# Side-chain swaps in an antibody Fv designed against YbeY

The target was the rRNA maturation RNase YbeY from the Patescibacteria group, and the sequence used may represent one domain of the protein. The site was largely helical, with adjoining loops, and mixed charged residues with histidines and a few hydrophobic side chains.

Target sequence: MAQINIPIFVESRYKVNRKKIKNAVEEVLVSQGVNSPSEVSIAIVGDRKMRSLSKKYKGEDKTRNVLSFSQTEGESIDNPEQILRLGDIVISYPVVIKEAARDEVLVDDKVNELVQHGLFHLLGVHHE

Starting Fv: VH: EVQLVESGGGLIQPGGSLRLSCVVSGFTIRFFRMSWIRQAPGKGLEWVSVITYSGKTNYADSVKGRFTISRDSSQNTLYLQMNSLRAEDTAVYYCAREYPDDAAWGQGTLVTVSS VL: DIQMTQSPSPLSASVGDRVTITCQASQDVSDYLNWYQQKPGKAPKLLIHDATDLQAGVPSRFSGSGSGTDFTFTISSLQPEDIATYYCQQTFSKNYTFGGGTKVEIK

Structure prediction before any mutation:
């Protein structure tokens, strides 16, 4: 697997397992044959921030579990030094808590599920 | 192209067992929440069972203890083992990917439980 | 279990009519509410997830609204290809309860 940069931002009071998140990202990239040096950023936020982003970029004033923001910079393969920037995955921690309870799974498992789901969207893998 | 193909349905007597299979293509089953949903003839949709991303399973009360959902990631296949079948289990059984902002369904396989 | 009550059922309308289907949950399900379309002899198709979010490729004449216990599904101008049974589904609890369905027919 080529070098993968996974910056993780967590709003101050939320607790996540950063190593599990990085492993979850790597699992998807390996499964999808991503061989280029890559970057994907992950932000764990509250409902206020998520609602703001959903309104700004989707036009919907509501919270949601995950948003993905695709980047097109990595589409140029003529520059081999360029890191493939997949984009940003934003996850609402309060929604994670609610959905983990609903599904009767650990909070860290739900976080990893949503990270992997968001990453499939960034890679353009259709769920259809 | 995402495809889900169910098989294993048929006519069975009450008390019998069947194993349904759902072979998927166009996605890797390991990464997705997968469900069985059934529809009795002329009736509405009834959720039956789910296996989550992490492998946690859940069942409708009407099938608990008789049905078992499972998956085989190496064969990209979802299963429903149905034991102690009853007449009220007669339905078309659908395999579905029910991930939060996306769903894909198979065409279903008919299970008929009749004496 | 959370009970989902749909109305009307059945529903007859003319091409071009605005069609409204309601779904009432027996308890608060937030916005965890999906709408499915099932045409005769076909598998159900998800149209709307999380109460209001239209699936990709679904025509804009379909819409959903509501939160909590009261939800509305609307077809702004009924087309012949919209003949189907429509189901709401809550995903708030671990038992994903469907409504009883609303069969939409052309007069």
């Amino acid at each position: 697997m080529a070098q993968i940069n996974i910056p993780i931002f967590v709003e101050s009071r939320y607790k996540v397992n950063r190593k599990k998140i990085k492993n979850a990202v790597e699992e998807v990239l390996v499964s999808q044959g991503v061989n280029s040096p890559s970057e994907v950023s992950i932000a764990i936020v509250g409902d206020r921030k998520m609602r703001s982003l959903s309104k700004k970029y989707k036009g919907e004033d509501k919270t949601r579990n995950v948003l993905s923001f695709s980047q097109t910079e990595g589409e140029s393969i003529d520059n081999p030094e360029q890191i493939l920037r997949l984009g940003d995955i934003v996850i609402s921690y309060p929604v994670v808590i609610k959905e983990a309870a609903r599904d009767e799974v650990l909070v860290d498992d739900k976080v990893n599920e949503l990270v992997q789901h968001g990453l499939f969207h960034l890679l353009g893998v259709h769920h259809e | 192209e995402v495809q889900l193909v169910e098989s294993g349905g048929g006519l069975i007597q009450p008390g019998g067992s069947l194993r349904l299979s759902c072979v998927v293509s166009g996605f890797t089953i390991r990464f997705f929440r997968m469900s069985w949903i059934r529809q009795a003839p002329g009736k509405g949709l009834e959720w039956v069972s789910v296996i989550t991303y992490s492998g946690k399973t859940n069942y409708a009360d009407s099938v608990k203890g008789r049905f078992t959902i499972s998956r085989d990631s190496s064969q990209n296949t979802l299963y429903l083992q149905m034991n102690s079948l009853r007449a009220e289990d007669t339905a078309v059984y659908y395999c579905a990917r029910e991930y939060p902002d996306d769903a894909a369904w198979g065409q279903g396989t008919l299970v008929t439980v009749s004496s | 279990d959370i009970q989902m009550t749909q109305s009307p059922s059945p529903l007859s309308a003319s091409v071009g009519d605005r069609v409204t289907i309601t779904c009432q949950a027996s308890q608060d399900v937030s916005d965890y509410l999906n709408w499915y379309q099932q045409k005769p002899g076909k598998a159900p198709k998800l149209l709307i997830h999380d109460a209001t979010d239209l699936q990709a490729g679904v025509p804009s004449r379909f819409s959903g609204s509501g939160s909590g216990t009261d939800f509305t599904f609307t077809i702004s101008s009924l087309q012949p290809e919209d003949i189907a049974t429509y189901y709401c589904q809550q995903t708030f609890s671990k038992n994903y309860t469907f409504g009883g369905g609303t069969k939409v027919e052309i007069k």

Binder residues are marked HC (heavy chain) or LC (light chain) and numbered sequentially along each chain, without an antibody numbering scheme. Unmarked residues belong to the target. All structures and outcomes were computed, and none was measured experimentally. Each design was built on and compared with the incumbent, the best design up to that point.

## 1. LC T91L

LC Thr91, in CDR-L3, had a backbone hydrogen bond with Arg102. Leucine was predicted to be tolerated, and the starting Fv remained the incumbent. The bond persisted, probably because it depended little on the side chain.

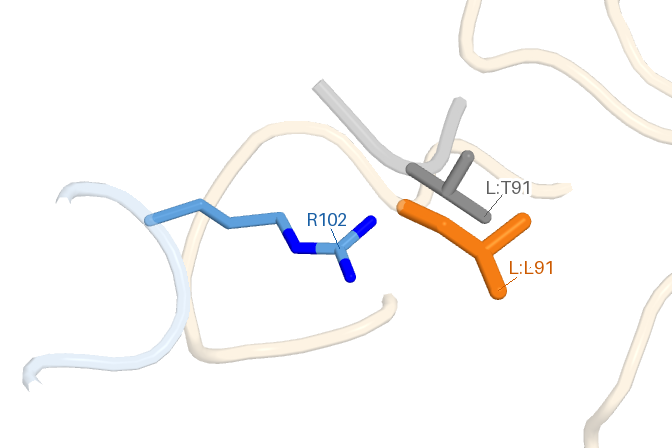
LC T91L beside Arg102, with the old side chain in gray, the new one in orange and target residues in blue. The close-ups each come from a single predicted structure, whose polar contacts are dashed; the text counts only contacts that most of the models share.

## 2. LC D53R

In CDR-L2, LC Asp53 formed salt bridges with Lys62 and Arg64 but lay close to the like-charged Glu60. The charge reversal was predicted to boost binding and became the incumbent. Arginine paired with Glu60 and packed against Glu60, Lys62 and Arg64. Its reach and packing apparently outweighed having positive neighbours.

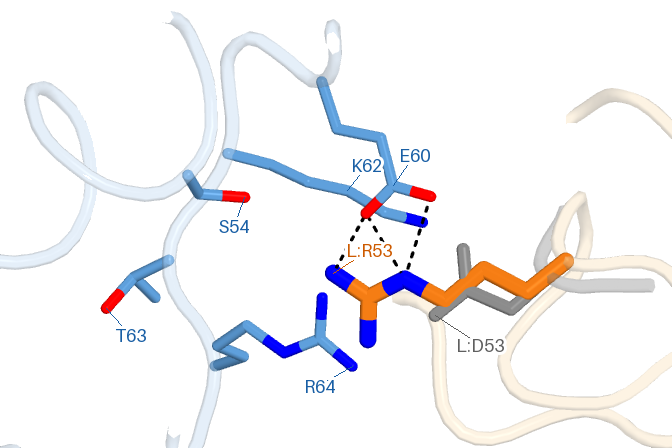
LC D53R with Ser54, Glu60, Lys62, Thr63 and Arg64.

## 3. HC R33D and HC Y53N

HC Arg33, in CDR-H1, formed a salt bridge with Asp103 near the like-charged Arg102. HC Tyr53, in CDR-H2, lay against Asn112, Glu113 and Gln116 and hydrogen-bonded to the last. Together the swaps were predicted to be damaging and were dropped. The pose shifted, HC Asp33 sat near the like-charged Glu113, and HC Asn53 packed only against Glu113. Repulsion and loss of the ring could each have contributed.

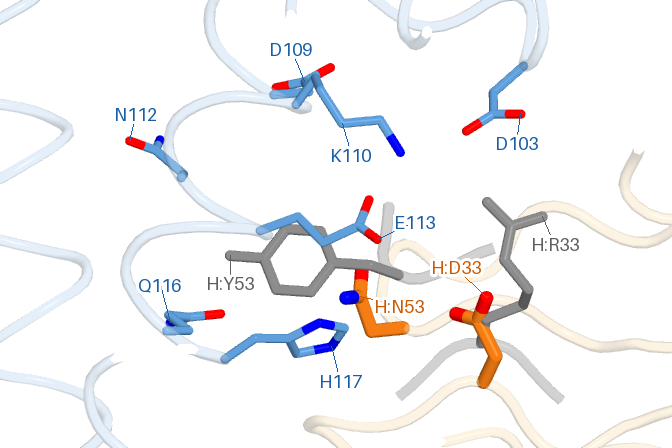
HC R33D and HC Y53N near Asp103, Asn112, Glu113 and Gln116.

## 4. HC R33F

Phenylalanine replaced HC Arg33, the partner of Asp103. Predicted binding diminished sharply, and the incumbent stood. The complex could not be modelled reliably, leaving no contacts to interpret, but a bulky hydrophobic group may have suited these charged surroundings poorly.

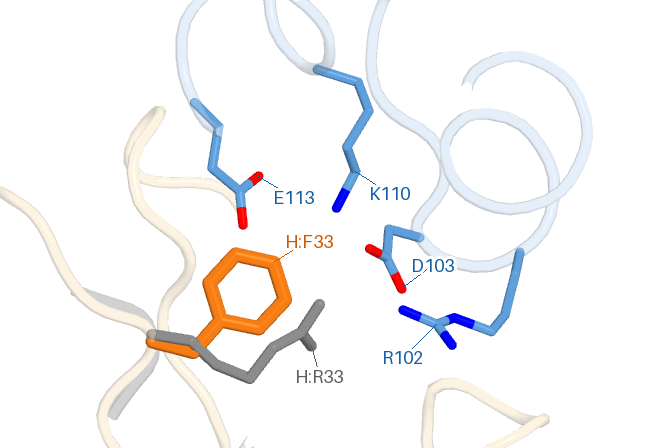
HC R33F with Arg102, Asp103, Lys110 and Glu113.

## 5. HC F31L and LC S93T

HC Phe31, in CDR-H1, packed against Glu27, Val28, Ser31, Gln116 and Phe120, while LC Ser93, in CDR-L3, grazed Arg102. This design was predicted to diminish binding and was set aside. HC Leu31 reached only Glu27 and Phe120, and LC Thr93 still just brushed Arg102. The reduced packing was the likelier cause, although this design did not separate the swaps.

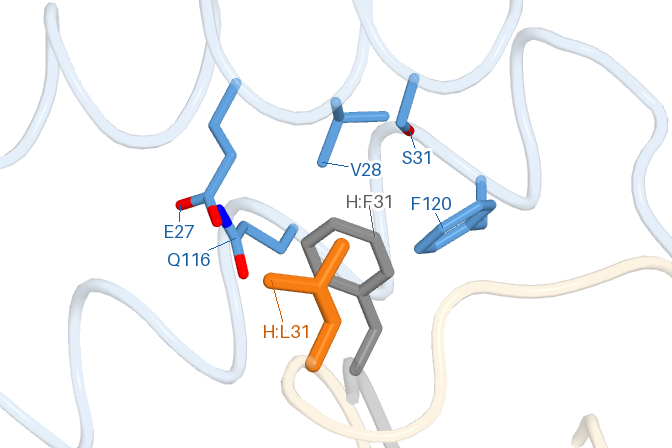
HC F31L among Glu27, Val28, Ser31, Gln116 and Phe120.

## 6. HC F32P

The neighbouring HC Phe32 rested against Phe120. Proline was predicted to be severely damaging and was rejected. It made no lasting target contact, and the hydrogen bond from HC Tyr53 to Gln116 and the packing of LC Tyr32 against Lys98 also disappeared. Besides removing an aromatic contact, proline may have distorted CDR-H1.

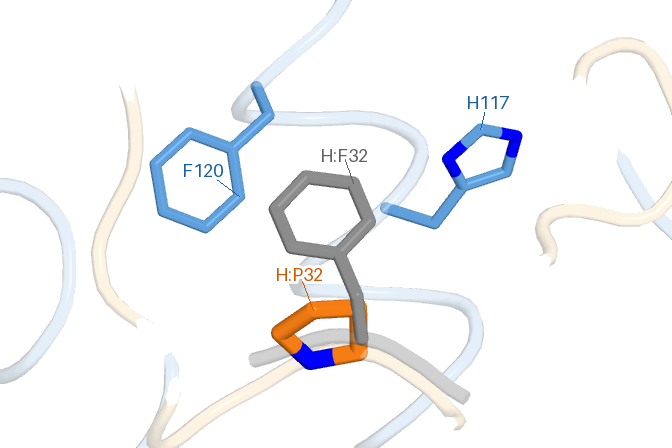
HC F32P with His117 and Phe120.

## 7. HC R30Y

HC Arg30, also in CDR-H1, formed a salt bridge with Glu27. Tyrosine was predicted to diminish binding greatly and was not kept. No dependable binding mode emerged, so the loss of the charge pair was only a plausible explanation.

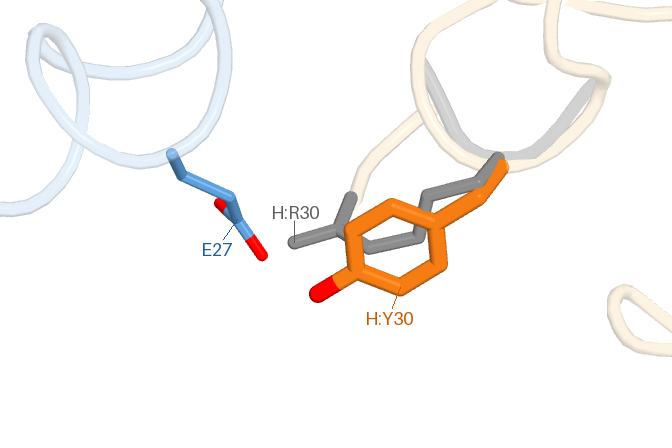
HC R30Y beside Glu27.

## 8. HC R33E

This swap reversed the charge of HC Arg33, which lay by Arg102 and Asp103. It was predicted to be tolerated, leaving the incumbent in place. Glutamate made no persistent target contact, and HC Ser54 and LC Lys94 lost their packing against Asp109 and Glu104, respectively. The salt bridge to Asp103 thus appeared dispensable, perhaps because repulsion from Arg102 had offset it.

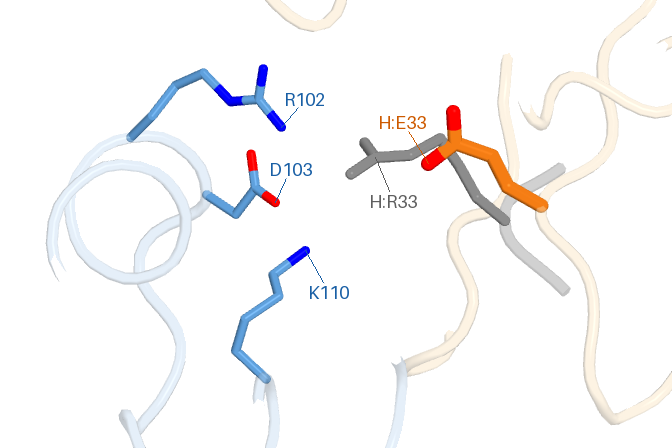
HC R33E with Arg102, Asp103 and Lys110.

## 9. HC R33L

Leucine was next substituted for HC Arg33, again removing the charge that paired with Asp103. The design was predicted to be highly damaging and was discarded. As with phenylalanine, the Fv could not be placed with confidence. Since glutamate had been tolerated, hydrophobic bulk was a likelier problem than the missing salt bridge.

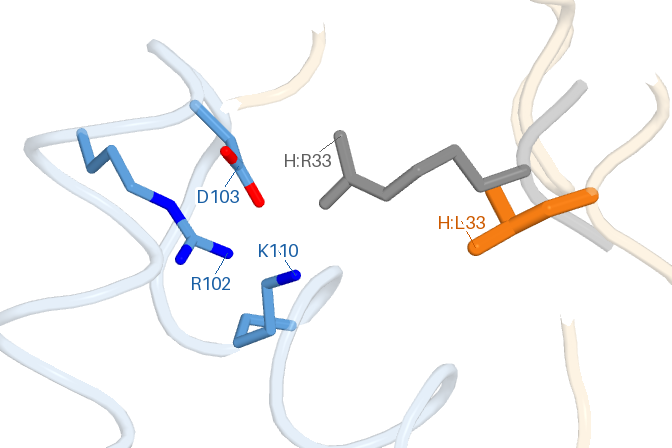
HC R33L with Arg102, Asp103 and Lys110.

## 10. HC D102E

HC Asp102, in CDR-H3, hydrogen-bonded to His121. Lengthening it to glutamate left predicted binding essentially unchanged, and aspartate was retained. Glutamate kept the bond and added packing against His121, suggesting that either acid could serve.

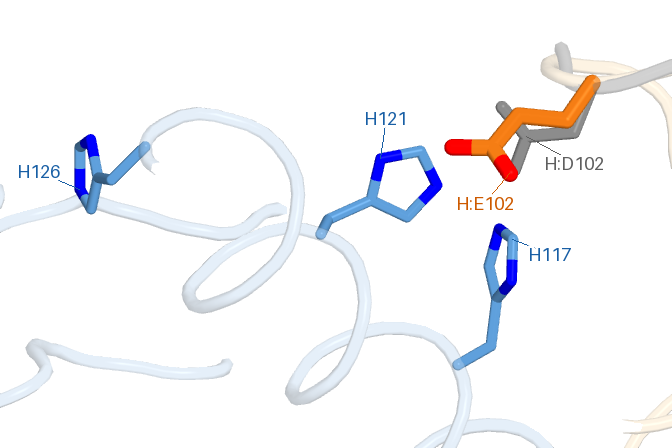
HC D102E near His117, His121 and His126.

## 11. HC F31H

Histidine replaced HC Phe31, which spanned Glu27, Val28, Ser31, Gln116 and Phe120. A large drop in binding was predicted, so phenylalanine stayed. Histidine packed against Glu27 and hydrogen-bonded to Gln116 but no longer packed against Val28, Ser31 or Phe120. Taken with the leucine design, this suggested a need for a ring that was both large and hydrophobic.

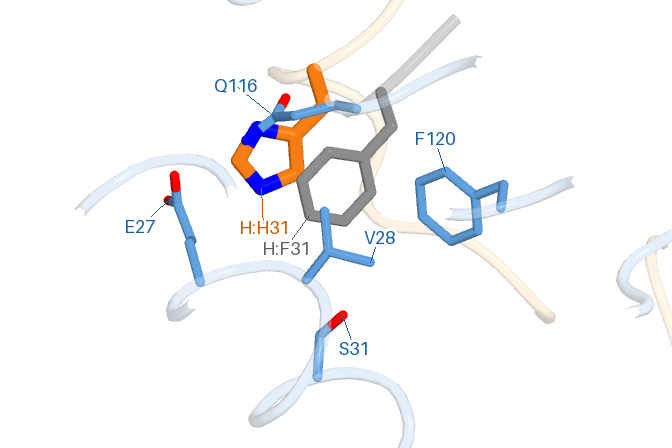
HC F31H among Glu27, Val28, Ser31, Gln116 and Phe120.

## 12. HC R33A and LC D50N

HC Arg33 paired with Asp103, and LC Asp50, in CDR-L2, shared a backbone hydrogen bond with Lys62. The combined swaps were predicted to be tolerated but did not displace the incumbent. Neither new residue held a target contact, and LC Asp31 lost its salt bridge to Lys62. The contacts did not explain why these losses cost so little, though the result fitted the view that HC position 33 needed no target partner.

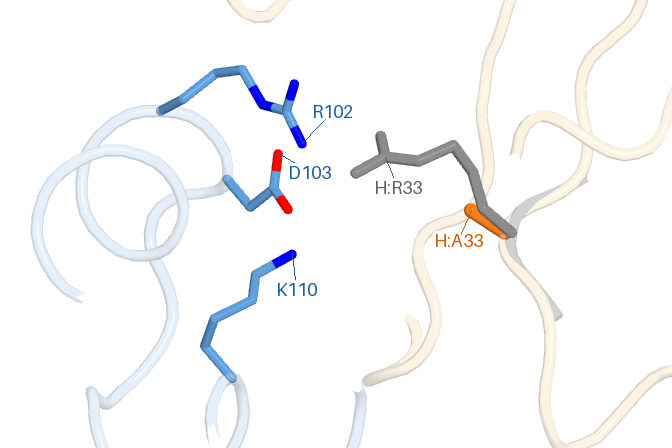
HC R33A with Arg102, Asp103 and Lys110.

## 13. HC T28P and HC S54V

HC Thr28, in CDR-H1, made only glancing contact with Gln32, and HC Ser54, in CDR-H2, packed against Asp109. The pair was predicted to be advantageous, and both swaps were carried forward. HC Pro28 settled against Phe120, while HC Val54 added Val105 to the Asp109 contact. Each brought a compact nonpolar group to a hydrophobic partner, which probably helped, but neither was tested alone.

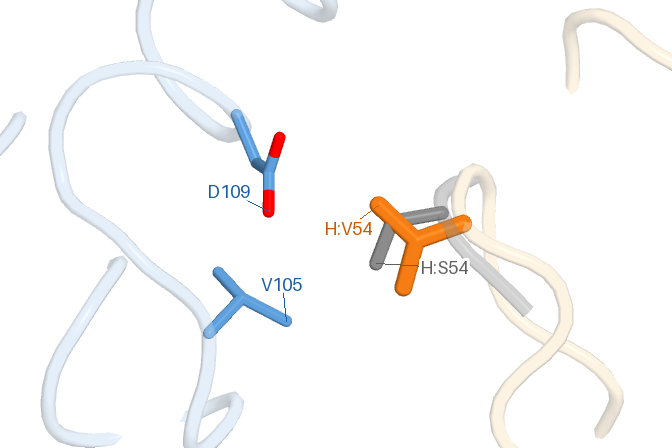
HC S54V with Val105 and Asp109.

## 14. HC Y99Q and LC R53D

HC Tyr99, in CDR-H3, hydrogen-bonded to Glu113 and packed against His117. LC Arg53 paired with Glu60, packed against it and Lys62, and bonded to the Thr63 backbone. These swaps were predicted to diminish binding, and neither was adopted. HC Gln99 scarcely reached His117, LC Asp53 regained its original charge contacts, and HC Asp101 lost its hydrogen bond to His121. Design 2 suggested that the LC reversion contributed, so the cost of losing tyrosine remained uncertain.

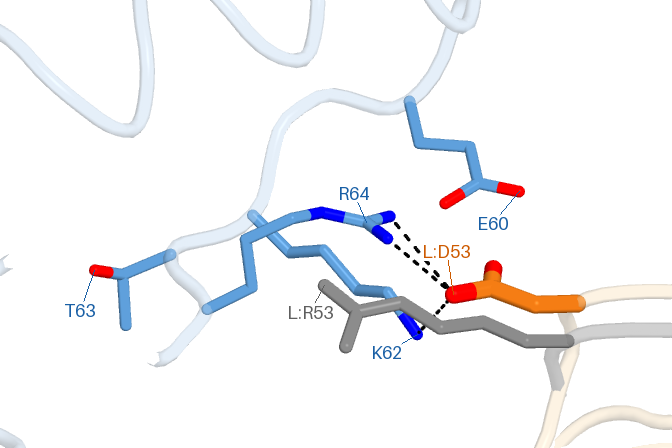
LC R53D with Glu60, Lys62, Thr63 and Arg64.

## 15. LC D31V

LC Asp31, in CDR-L1, formed a salt bridge with Lys62. Valine was predicted to be damaging, and the incumbent held. It had no stable target contact, and the bond between HC Asp101 and His121 was again lost. Because the salt bridge had vanished without evident cost in design 12, its loss may not have been the whole cause.

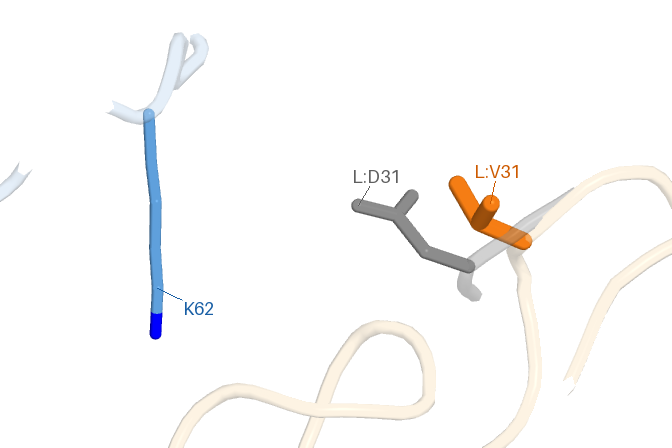
LC D31V beside Lys62.

## 16. HC T52N

HC Thr52, in CDR-H2, had no consistent contact with the target. Asparagine was predicted to boost binding, giving a new incumbent. It only lightly touched Asp103 and Val105, but the adjacent HC Tyr53 left Gln116, hydrogen-bonded to Asp103 and packed against Asp103 and Val105. The benefit therefore seemed indirect, arising from the repositioned tyrosine.

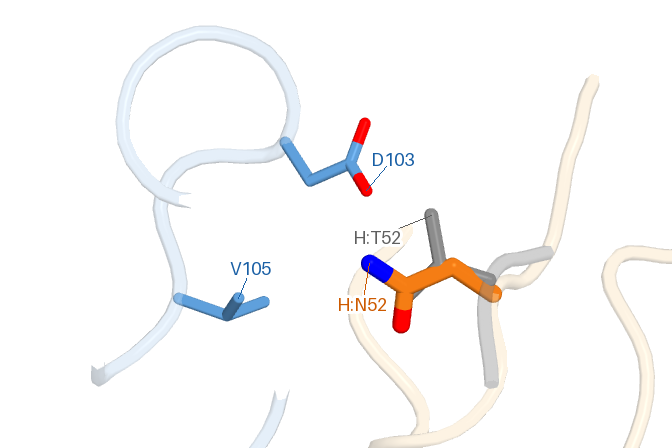
HC T52N with Asp103 and Val105.

## 17. LC S93T

LC Ser93, at the fringe of Arg102, was swapped on its own. Threonine was predicted to be tolerated, with no clear gain, and was not retained. Its contact remained marginal, which supported HC F31L as the main liability in design 5.

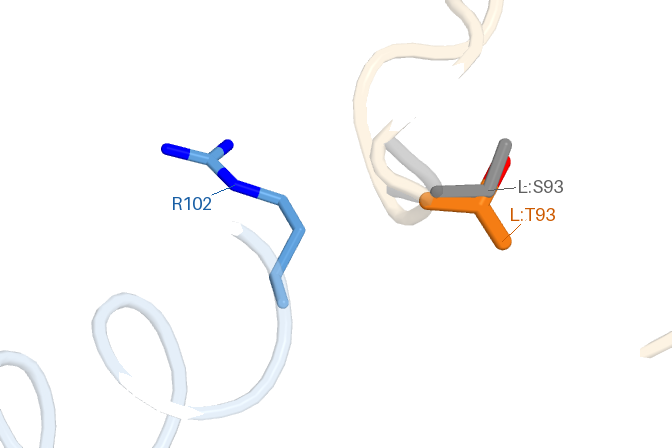
LC S93T beside Arg102.

## The best design and the target's preferences

Design 16 was the best overall. It carried LC D53R with HC T28P, S54V and T52N, and was predicted to bind far better than the starting Fv, with a confidently modelled interface.

Final Fv: VH: EVQLVESGGGLIQPGGSLRLSCVVSGFPIRFFRMSWIRQAPGKGLEWVSVINYVGKTNYADSVKGRFTISRDSSQNTLYLQMNSLRAEDTAVYYCAREYPDDAAWGQGTLVTVSS VL: DIQMTQSPSPLSASVGDRVTITCQASQDVSDYLNWYQQKPGKAPKLLIHDATRLQAGVPSRFSGSGSGTDFTFTISSLQPEDIATYYCQQTFSKNYTFGGGTKVEIK

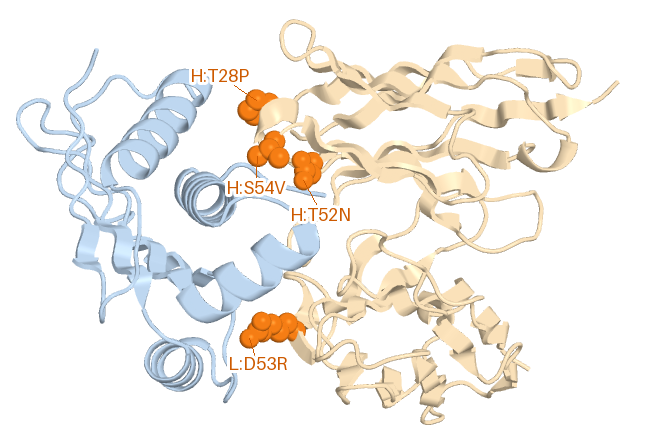
The final complex, with the target in pale blue, the binder in pale orange and side chains that differ from the start as orange spheres.

The predictions favored hydrophobic cover around Phe120, with phenylalanine at HC positions 31 and 32, and arginine at HC position 30 opposite Glu27. Proline at HC position 28 and valine at HC position 54 were favored as a pair. Asparagine was preferred at HC position 52, apparently for placing HC Tyr53 against Asp103 and Val105. At the loop from Glu60 to Arg64, the models preferred arginine at LC position 53 and aspartate at LC position 31.

The modelled interface also kept HC Tyr99 against Glu113 and His117, HC Asp101 bonded to His117 and His121, and HC Lys56 and LC Lys94 paired with Glu104, although none was varied alone. LC positions 91 and 93 and HC position 102 accepted the swaps tried without gain. The predictions argued against bulky hydrophobic residues at HC position 33, proline at HC position 32, smaller or more polar side chains at HC position 31, and uncharged replacements for HC Arg30 or LC Asp31.